Nanobody substitutions against a DUF3887 domain-containing protein

Target, a DUF3887 domain-containing protein from Eubacteriales: MNVPINSKEFTDFISDNNLFQLTQEKLTTCLKNWWTHDKAAFLEDMNADLETVLKKYNFENDGVSFSKSYSYDPPMDYISVWIHIFDEENNYICEYTAFYDLELQIFDDKIK

Starting nanobody: QVQLQQSGGGLVQAGGSLRLSCAASGRTSSIHAMGWFRQAPGKEREFVGGILLFSGITTYADSVRGRFTISRDDAKATVYLQMNSLKPEDTAVYYCATTLKYGTISGESSYDIWGQGTQVTVSS

The two are predicted to dock like this:
């Protein structure tokens, strides 16, 4: 039995396409949009203003997955990339996930 | 229920600009994304661009990237398609669409609520 995954190819794909850098840029756009449209929720959930989050918080590249979802018709192959966000004191705050199609176009994202 | 009302189409000369509007009404806090599609005579409907409403991130088809821009006005629950540097091949009926469910932003089947369509004609 051969699992259809080659670890080196997977690692190379992530670095060659700068998936974490791309996702850090999406996260920045998301944070700026959130601040603009719901400052009160941002302050409550992030415990700081936008400037502090962008300049002082730690954004740790955490993972990538390739997935096939049968919840769609037809089934959809996609890539998810997630980043963990920590405050200045290294307390866990939240996780950002971006979802990409196989052409690396984002089609969804979330924070939890 | 969510309903979509489109406006802003018309006739324009090549090189010109138009702005299309898509106003949402009803339970608009439930929508997650807005997409723009177009259908030229004798062709299948194709994706033009879309926006993720929480993050504000936009995505565009290659044929319009750099010429078309999606923006929004949250107070009016309205999304806009600004079309610049228009070409005769941009002539089509343009549709906005939204969904209450998750799906691919470029996939037509991801959208279950559609606007009525707006004709855009680009003359040479």
């Amino acid at each position: 039995m051969n699992v259809p995954i080659n670890s080196k190819e997977f690692t190379d794909f992530i670095s060659d396409n700068n998936l974490f850098q791309l996702t850090q840029e999406k996260l920045t756009t998301c944070l700026k949009n959130w601040w603009t449209h719901d400052k009160a929720a941002f302050l409550e959930d992030m415990n700081a203003d936008l400037e502090t989050v962008l300049k002082k918080y730690n954004f740790e590249n955490d993972g990538v997955s390739f997935s096939k979802s049968y919840s769609y018709d037809p089934p959809m192959d996609y890539i998810s990339v997630w980043i963990h966000i920590f405050d200045e004191e290294n307390n866990y705050i939240c996780e950002y996930t971006a979802f990409y199609d196989l052409e690396l176009q984002i089609f969804d994202d979330k924070i939890k | 229920q969510v309903q979509l009302q489109q406006s802003g189409g018309g006739l324009v000369q090549a090189g010109g600009s138009l702005r299309l509007s898509c106003a949402a009404s009803g339970r608009t806090s439930s929508i997650h994304a807005m997409g723009w599609f177009r259908q030229a005579p004798g062709k299948e409907r194709e994706f033009v661009g879309g926006i993720l409403l929480f993050s504000g991130i936009t995505t565009y088809a290659d044929s319009v990237r750099g010429r078309f821009t999606i923006s929004r006005d949250d107070a009016k629950a309205t999304v806009y398609l600004q079309m610049n540097s228009l070409k005769p091949e941009d002539t089509a009926v343009y549709y906005c669409a939204t969904t209450l469910k998750y799906g691919t932003i470029s996939g037509e089947s991801s959208y279950d609520i559609w606007g009525q369509g707006t004709q855009v004609t680009v003359s040479s």

The target site combines a helical stretch (Lys26 to His37), strand residues including Tyr78, Phe99, Phe107, Asp108 and Asp109, and loop residues including Tyr72, Glu103 and Ile106. The nanobody meets it mainly through CDR2, with help from CDR3 and framework Asp74. Numbering is sequential along each chain, not an antibody scheme.

Every structure and binding outcome here comes from computation rather than experiment. Each variant is built on and compared with the current lead, initially the starting nanobody.

What happens when p.Leu52Ile, p.Ser55Lys, p.Ile57Lys and p.Gly103His are combined? In CDR2, Leu52 rests on target residues Ile106 to Asp108, Ser55 touches target Cys30 and hydrogen-bonds to Asp109, and Ile57 lies against target Lys26, Thr29 and Ile106. CDR3's Gly103 grazes target Tyr72 and Phe107.

Result: The combination is expected to reduce affinity and is dropped. No reliable pose emerges. Two new lysines near target Lys26 may be unfavorable, but no substitution can be singled out.

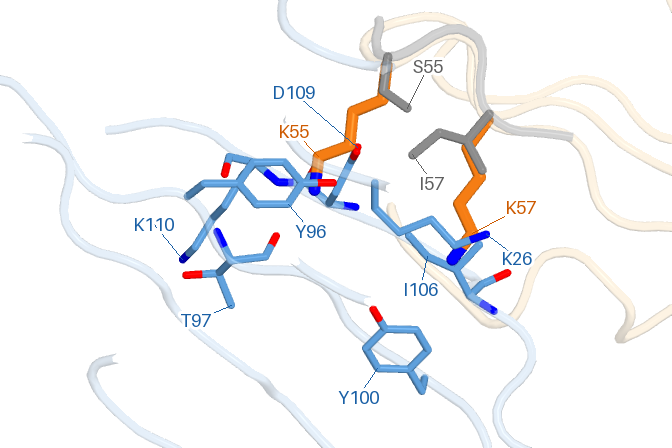
The p.Ser55Lys and p.Ile57Lys substitutions, laid onto the earlier pose near target Lys26 and Asp109, with old side chains gray, new ones orange and target residues blue. Only one of the repeated predictions is pictured each time, with dashes for its possible hydrogen bonds; the text counts only contacts that most of the models share.

How does p.Ser55Arg fare alone? The serine sits between target Cys30 and Asp109.

Result: Arginine is expected to reduce affinity, so serine stays. The complex cannot be modelled confidently. Although arginine could pair with aspartate, it is probably too long for this space.

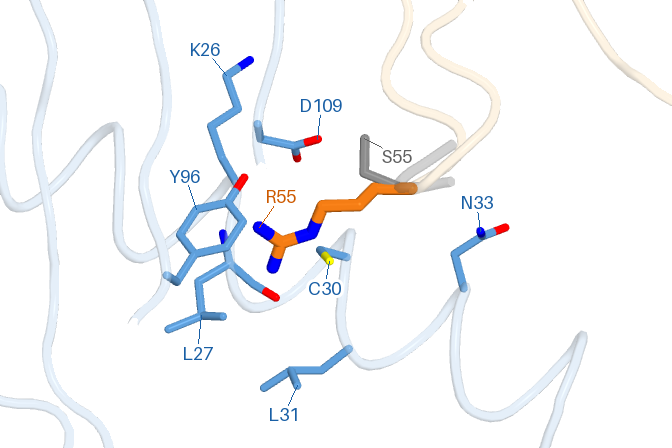
The p.Ser55Arg substitution, laid onto the earlier pose near target Cys30 and Asp109.

What about p.Phe54Met, p.Tyr102Phe, p.Thr104Lys and p.Ile105Leu together? CDR2's Phe54 touches target Cys30, and its backbone hydrogen-bonds to target Asn33. In CDR3, Tyr102 rests on target Asp108, while Thr104 and Ile105 only brush target Phe107 and its neighbors.

Result: This set is expected to enhance affinity and becomes the current lead. Met54 keeps the old contacts and adds target Asp109 and Lys110. Phe102 nestles among target Tyr72, Tyr78, Phe99, Phe107 and Asp108, with a backbone hydrogen bond to Tyr72. Lys104 touches target Asp101 and forms a salt bridge with Glu103, and Leu105 leans on target Phe107. Aromatic burial and charge pairing plausibly help, though the credit belongs to the group.

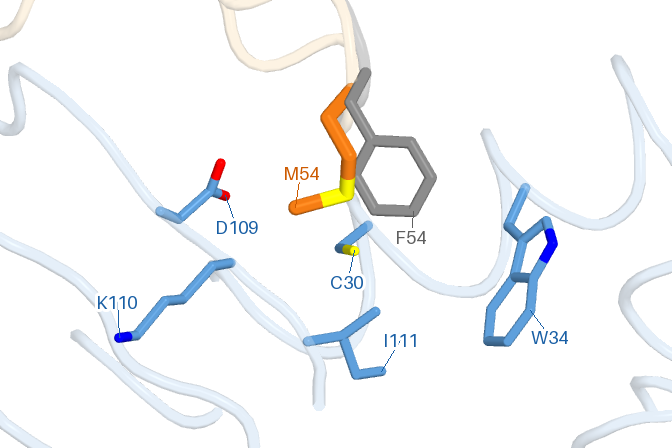
The p.Phe54Met substitution beside target Cys30, Asp109 and Lys110.

What does p.Lys101Tyr do? This CDR3 lysine has no persistent contact with the target.

Result: Reduced affinity is expected, and Lys101 stays. The variant has no dependable pose, and the contacts do not explain the loss.

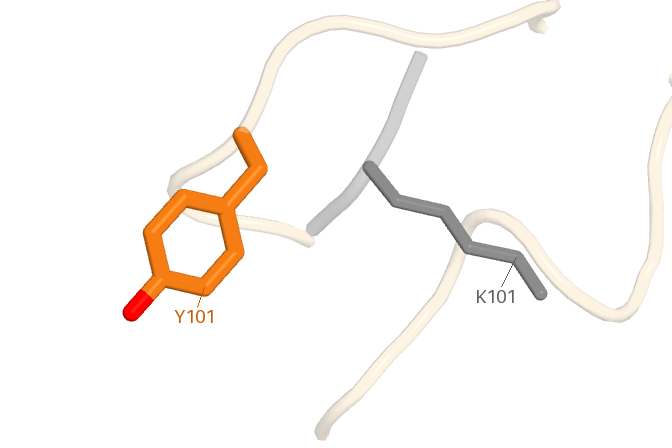
The p.Lys101Tyr substitution, with no target residue close enough to be drawn.

What follows from p.Gly103Ile? The glycine skims target Tyr72, Met76 and Phe107.

Result: Isoleucine is expected to reduce affinity sharply and is discarded. Its placement is uncertain, but a bulky, branched side chain may crowd the target or distort CDR3.

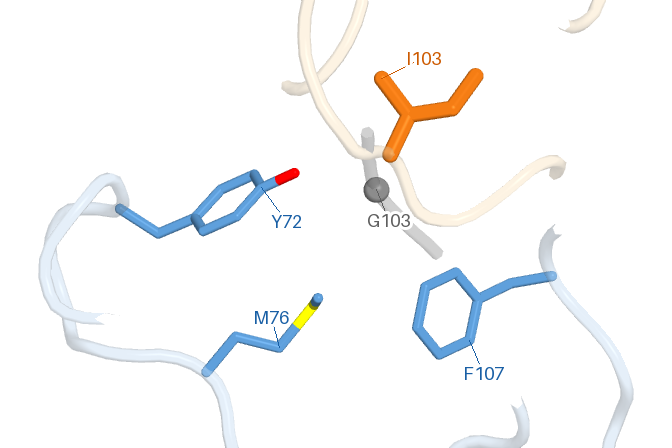
The p.Gly103Ile substitution near target Tyr72, Met76 and Phe107.

How does p.Ile57Leu compare? Ile57 lies against target Lys26, Thr29 and Ile106.

Result: A large reduction in affinity is expected, so Ile57 remains. No convincing complex forms in the model. Since the two residues are isomers, shape probably matters here beyond hydrophobicity.

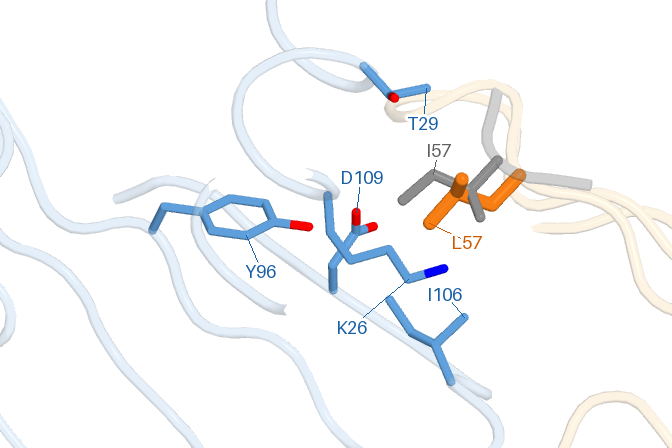
The p.Ile57Leu substitution near target Lys26, Thr29 and Ile106.

What is the effect of p.Gly103Pro? The glycine has only glancing contact with target Tyr72, Met76 and Phe107.

Result: Proline is expected to leave affinity about unchanged and is not adopted. It touches target Asp108 and makes a backbone hydrogen bond to target Tyr72, while binder Lys104 gains target Met76 and Phe107. However, binder Met54 loses target Asp109 and Lys110, and binder Thr59 loses target Gln105. The compact ring seems to fit where isoleucine does not, with gains and losses cancelling.

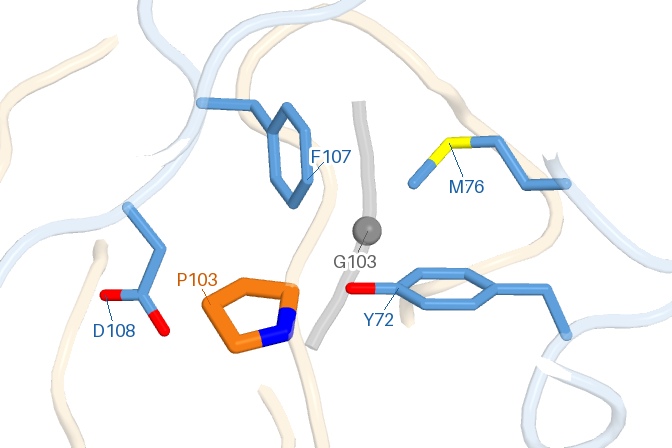
The p.Gly103Pro substitution near target Tyr72 and Asp108.

What happens with p.Ile57Tyr? The isoleucine spans target Lys26, Thr29 and Ile106.

Result: Tyrosine is expected to reduce affinity greatly and is set aside. The pose is unresolved. A broad ring probably matches this spot poorly, again suggesting a need for isoleucine's shape.

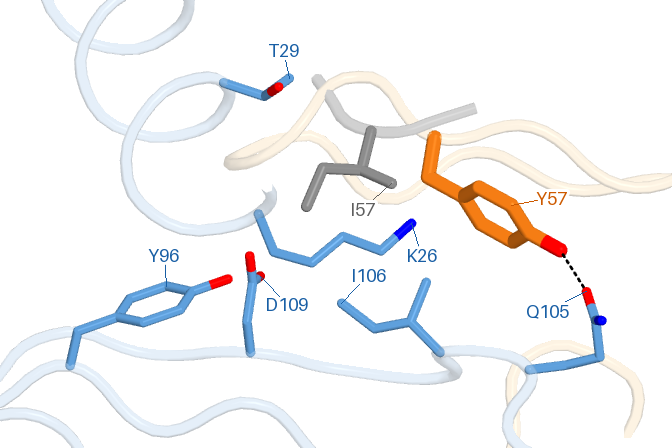
The p.Ile57Tyr substitution near target Lys26, Thr29 and Ile106.

How do p.His32Gly, p.Met54Leu, p.Ser55Glu and p.Phe102Pro act together? CDR1's His32 hydrogen-bonds to target Asp108, Met54 touches target Cys30, Asp109 and Lys110, Ser55 bonds to target Asp109, and Phe102 sits in the target's aromatic cluster.

Result: Greatly reduced affinity is expected, and the current lead stands. No trustworthy pose appears. Losing the histidine, placing an acid beside target Asp109 and removing the phenyl ring could each contribute.

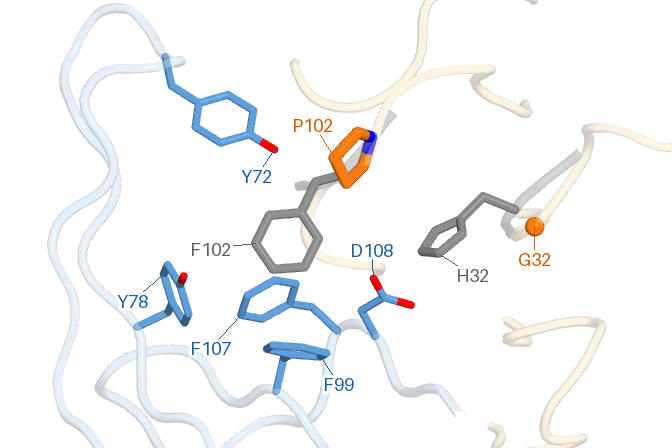
The p.Phe102Pro and p.His32Gly substitutions, laid onto the earlier pose near target Tyr78, Phe99 and Asp108.

What comes of p.Leu52Trp, p.Leu53Tyr, p.Ser55Asn and p.Phe102Trp? Leu52 covers target Ile106 to Asp108, Leu53 grazes target Asn33, Ser55 bonds to target Asp109, and Phe102 contacts four target aromatics.

Result: The four are expected to reduce affinity severely, and none is kept. The model cannot settle on an arrangement. Every side chain grows, so crowding is plausible, though its source is unclear.

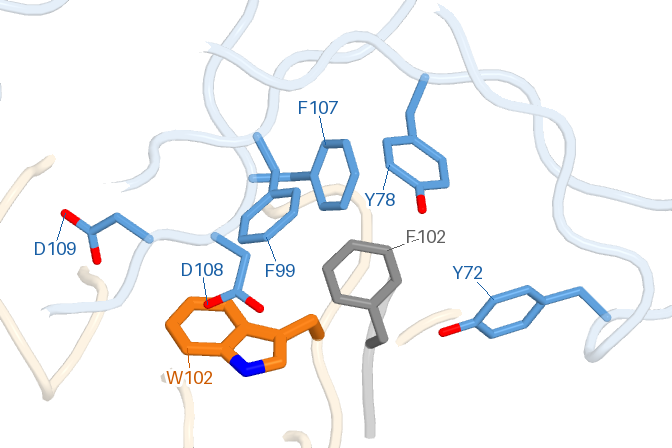
The p.Phe102Trp substitution, laid onto the earlier pose among target Tyr72, Tyr78, Phe99 and Phe107.

What does p.Leu52Ile do alone? The leucine rests on target Ile106, Phe107 and Asp108.

Result: Enhanced affinity is expected, making this the current lead. Ile52 itself only skims target Phe107, Asp108 and Asp109, but its neighbors rearrange. Binder Leu53 gains a backbone hydrogen bond to target Asn33, Met54 exchanges target Asp109 and Lys110 for Trp34, and Ile57 exchanges target Lys26 for Asp109. The benefit may lie in how CDR2 settles. A favorable substitution can thus hide in an unfavorable group, as this one does in the first variant.

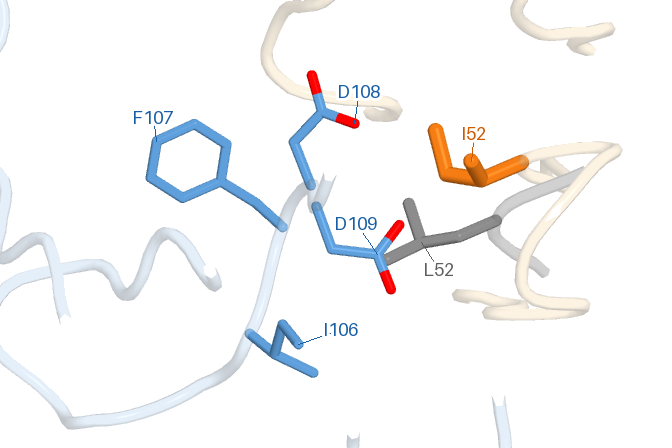
The p.Leu52Ile substitution beside target Ile106, Phe107 and Asp108.

How does p.Ile57Glu fare? Ile57 now touches target Ile106 and Asp109.

Result: Glutamate is expected to reduce affinity steeply and is rejected. No firm pose is found. Like leucine and tyrosine, it lacks isoleucine's shape, and it may also repel target Asp109.

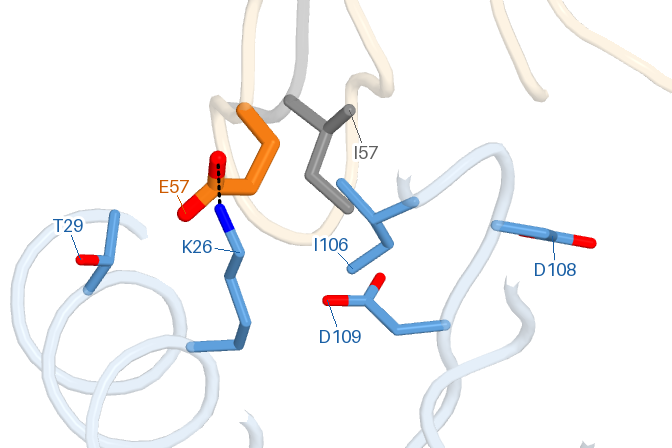
The p.Ile57Glu substitution near target Lys26, Ile106 and Asp109.

What about p.Ser55Ala, p.Phe102Ser, p.Lys104Arg and p.Leu105Trp together? In the current lead, Ser55 bonds to target Asp109, Phe102 touches target Asp108, Lys104 lies on target Met76 and Phe107, and Leu105 brushes target Phe107.

Result: A major reduction in affinity is expected, so the set is dropped. The binding geometry is uncertain. Removing a hydroxyl and an aromatic ring may both cost, but the effects cannot be separated.

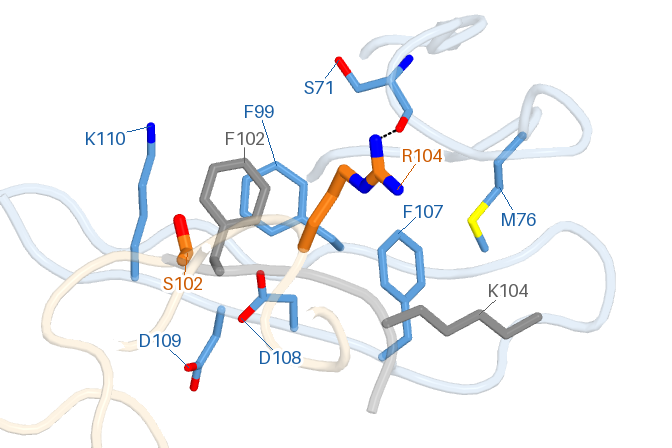
The p.Phe102Ser and p.Lys104Arg substitutions near target Met76, Phe107 and Asp108.

What is the effect of p.Ser55Ala by itself? The serine touches target Cys30 and hydrogen-bonds to Asp109.

Result: Alanine alone is expected to reduce affinity greatly, and serine stays. The pose is unreliable. Alanine adds no bulk and simply lacks the hydroxyl, which points to the hydrogen bond as important.

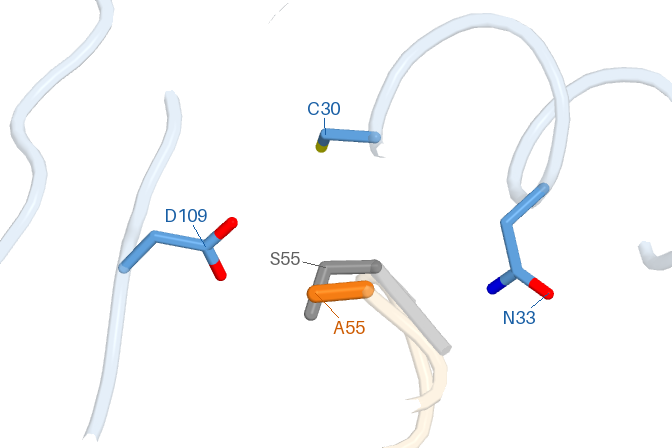
The p.Ser55Ala substitution near target Cys30, Asn33 and Asp109.

What happens with p.His32Tyr? The histidine hydrogen-bonds to target Asp108.

Result: Strongly reduced affinity is expected, so His32 is retained. There is no credible pose to inspect, but the longer tyrosine may overshoot the aspartate.

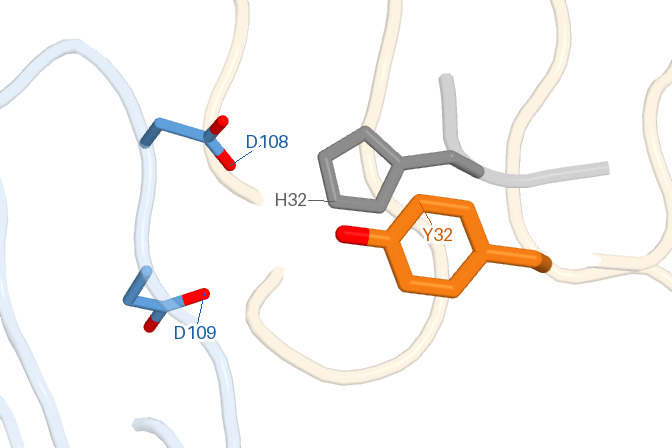
The p.His32Tyr substitution near target Asp108 and Asp109.

How does p.Ser55His compare? Ser55 contacts target Cys30 and Asp109.

Result: Histidine is expected to reduce affinity substantially and is not kept. The complex is poorly defined. Taken with arginine and alanine, this suggests that the position needs both small size and a hydrogen-bond donor.

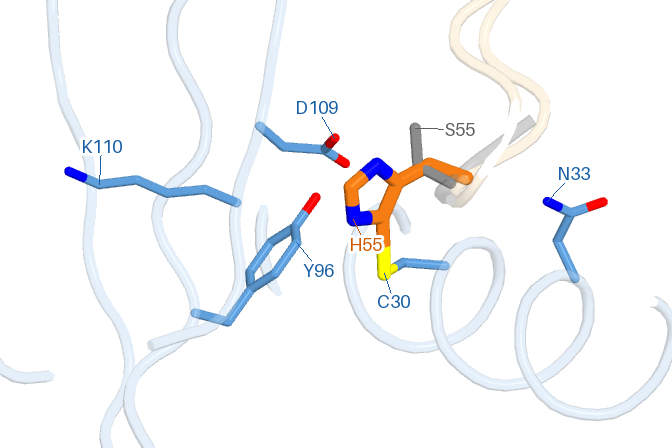
The p.Ser55His substitution near target Cys30 and Asp109.

What follows from p.Leu53Thr? Leu53 hydrogen-bonds to target Asn33 through its backbone.

Result: The change is expected to reduce affinity heavily, so leucine remains. Thr53 holds no lasting target contact. Binder Ile52 gains packing on target Ile106 and Phe107, and Ile57 trades target Asp109 for Lys26, but binder Met54 loses target Trp34 and binder Arg72 loses target His37. Leucine may help position CDR2 against the helix.

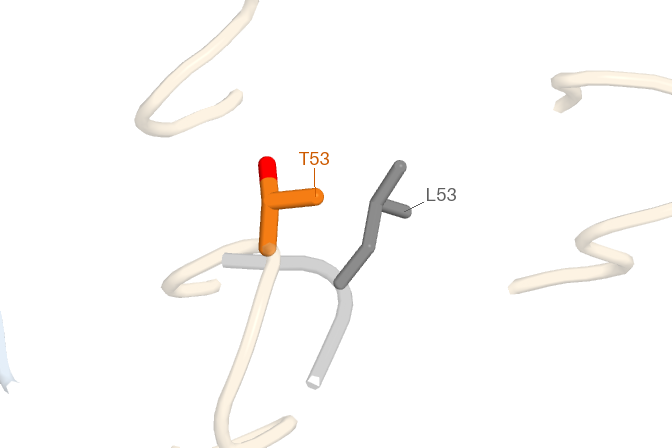
The p.Leu53Thr substitution, with no target residue close enough to be drawn.

What does p.Gly56Arg do? This CDR2 glycine only grazes target Asn33.

Result: Arginine is expected to enhance affinity greatly and joins the current lead. It lies against target Asn33 and His37, and the pose shifts. Binder Ile52 now rests on target Ile106 and Phe107, and Met54 regains target Asp109. His32 loses its hydrogen bond to target Asp108, and Leu53 and Met54 lose their backbone bonds to target Asn33. The long, polar side chain probably covers helix surface that glycine leaves unused.

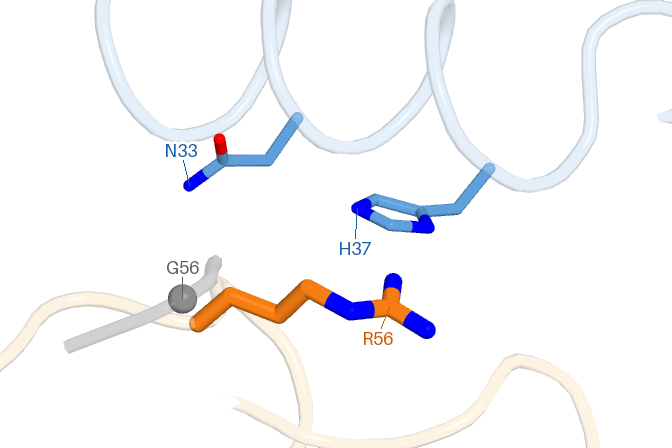
The p.Gly56Arg substitution beside target Asn33 and His37.

The best design overall carries p.Leu52Ile, p.Phe54Met, p.Gly56Arg, p.Tyr102Phe, p.Thr104Lys and p.Ile105Leu. Its predicted affinity is far above that of the starting nanobody, although its modelled interface is only moderately confident.

Final nanobody: QVQLQQSGGGLVQAGGSLRLSCAASGRTSSIHAMGWFRQAPGKEREFVGGIILMSRITTYADSVRGRFTISRDDAKATVYLQMNSLKPEDTAVYYCATTLKFGKLSGESSYDIWGQGTQVTVSS

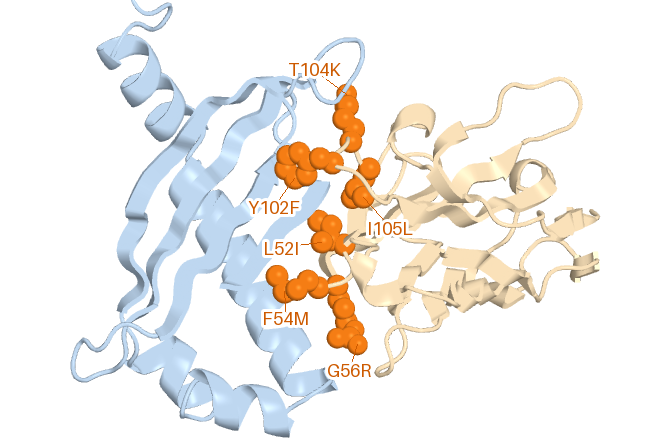
The whole final complex, with the target pale blue, the nanobody pale orange and side chains that differ from the start as orange spheres.

The predictions favor a closely fitted CDR2. That means isoleucine at binder position 52 over target Ile106 to Asp108, a small hydroxyl at 55 for target Asp109, a long arginine at 56 along target Asn33 and His37, and isoleucine at 57 against target Lys26, Thr29 and Ile106. Framework Asp74 adds a hydrogen bond to target His37.

They also favor, as a group, flexible Met54 by target Cys30, Phe102 in the target's aromatic cluster, positively charged Lys104 by target Glu103 and hydrophobic Leu105 on target Phe107. They argue against replacing binder Ser55 or Ile57, even conservatively, and against tyrosine at 32 or 101, threonine at 53 and branched bulk at 103, where glycine or proline is tolerated.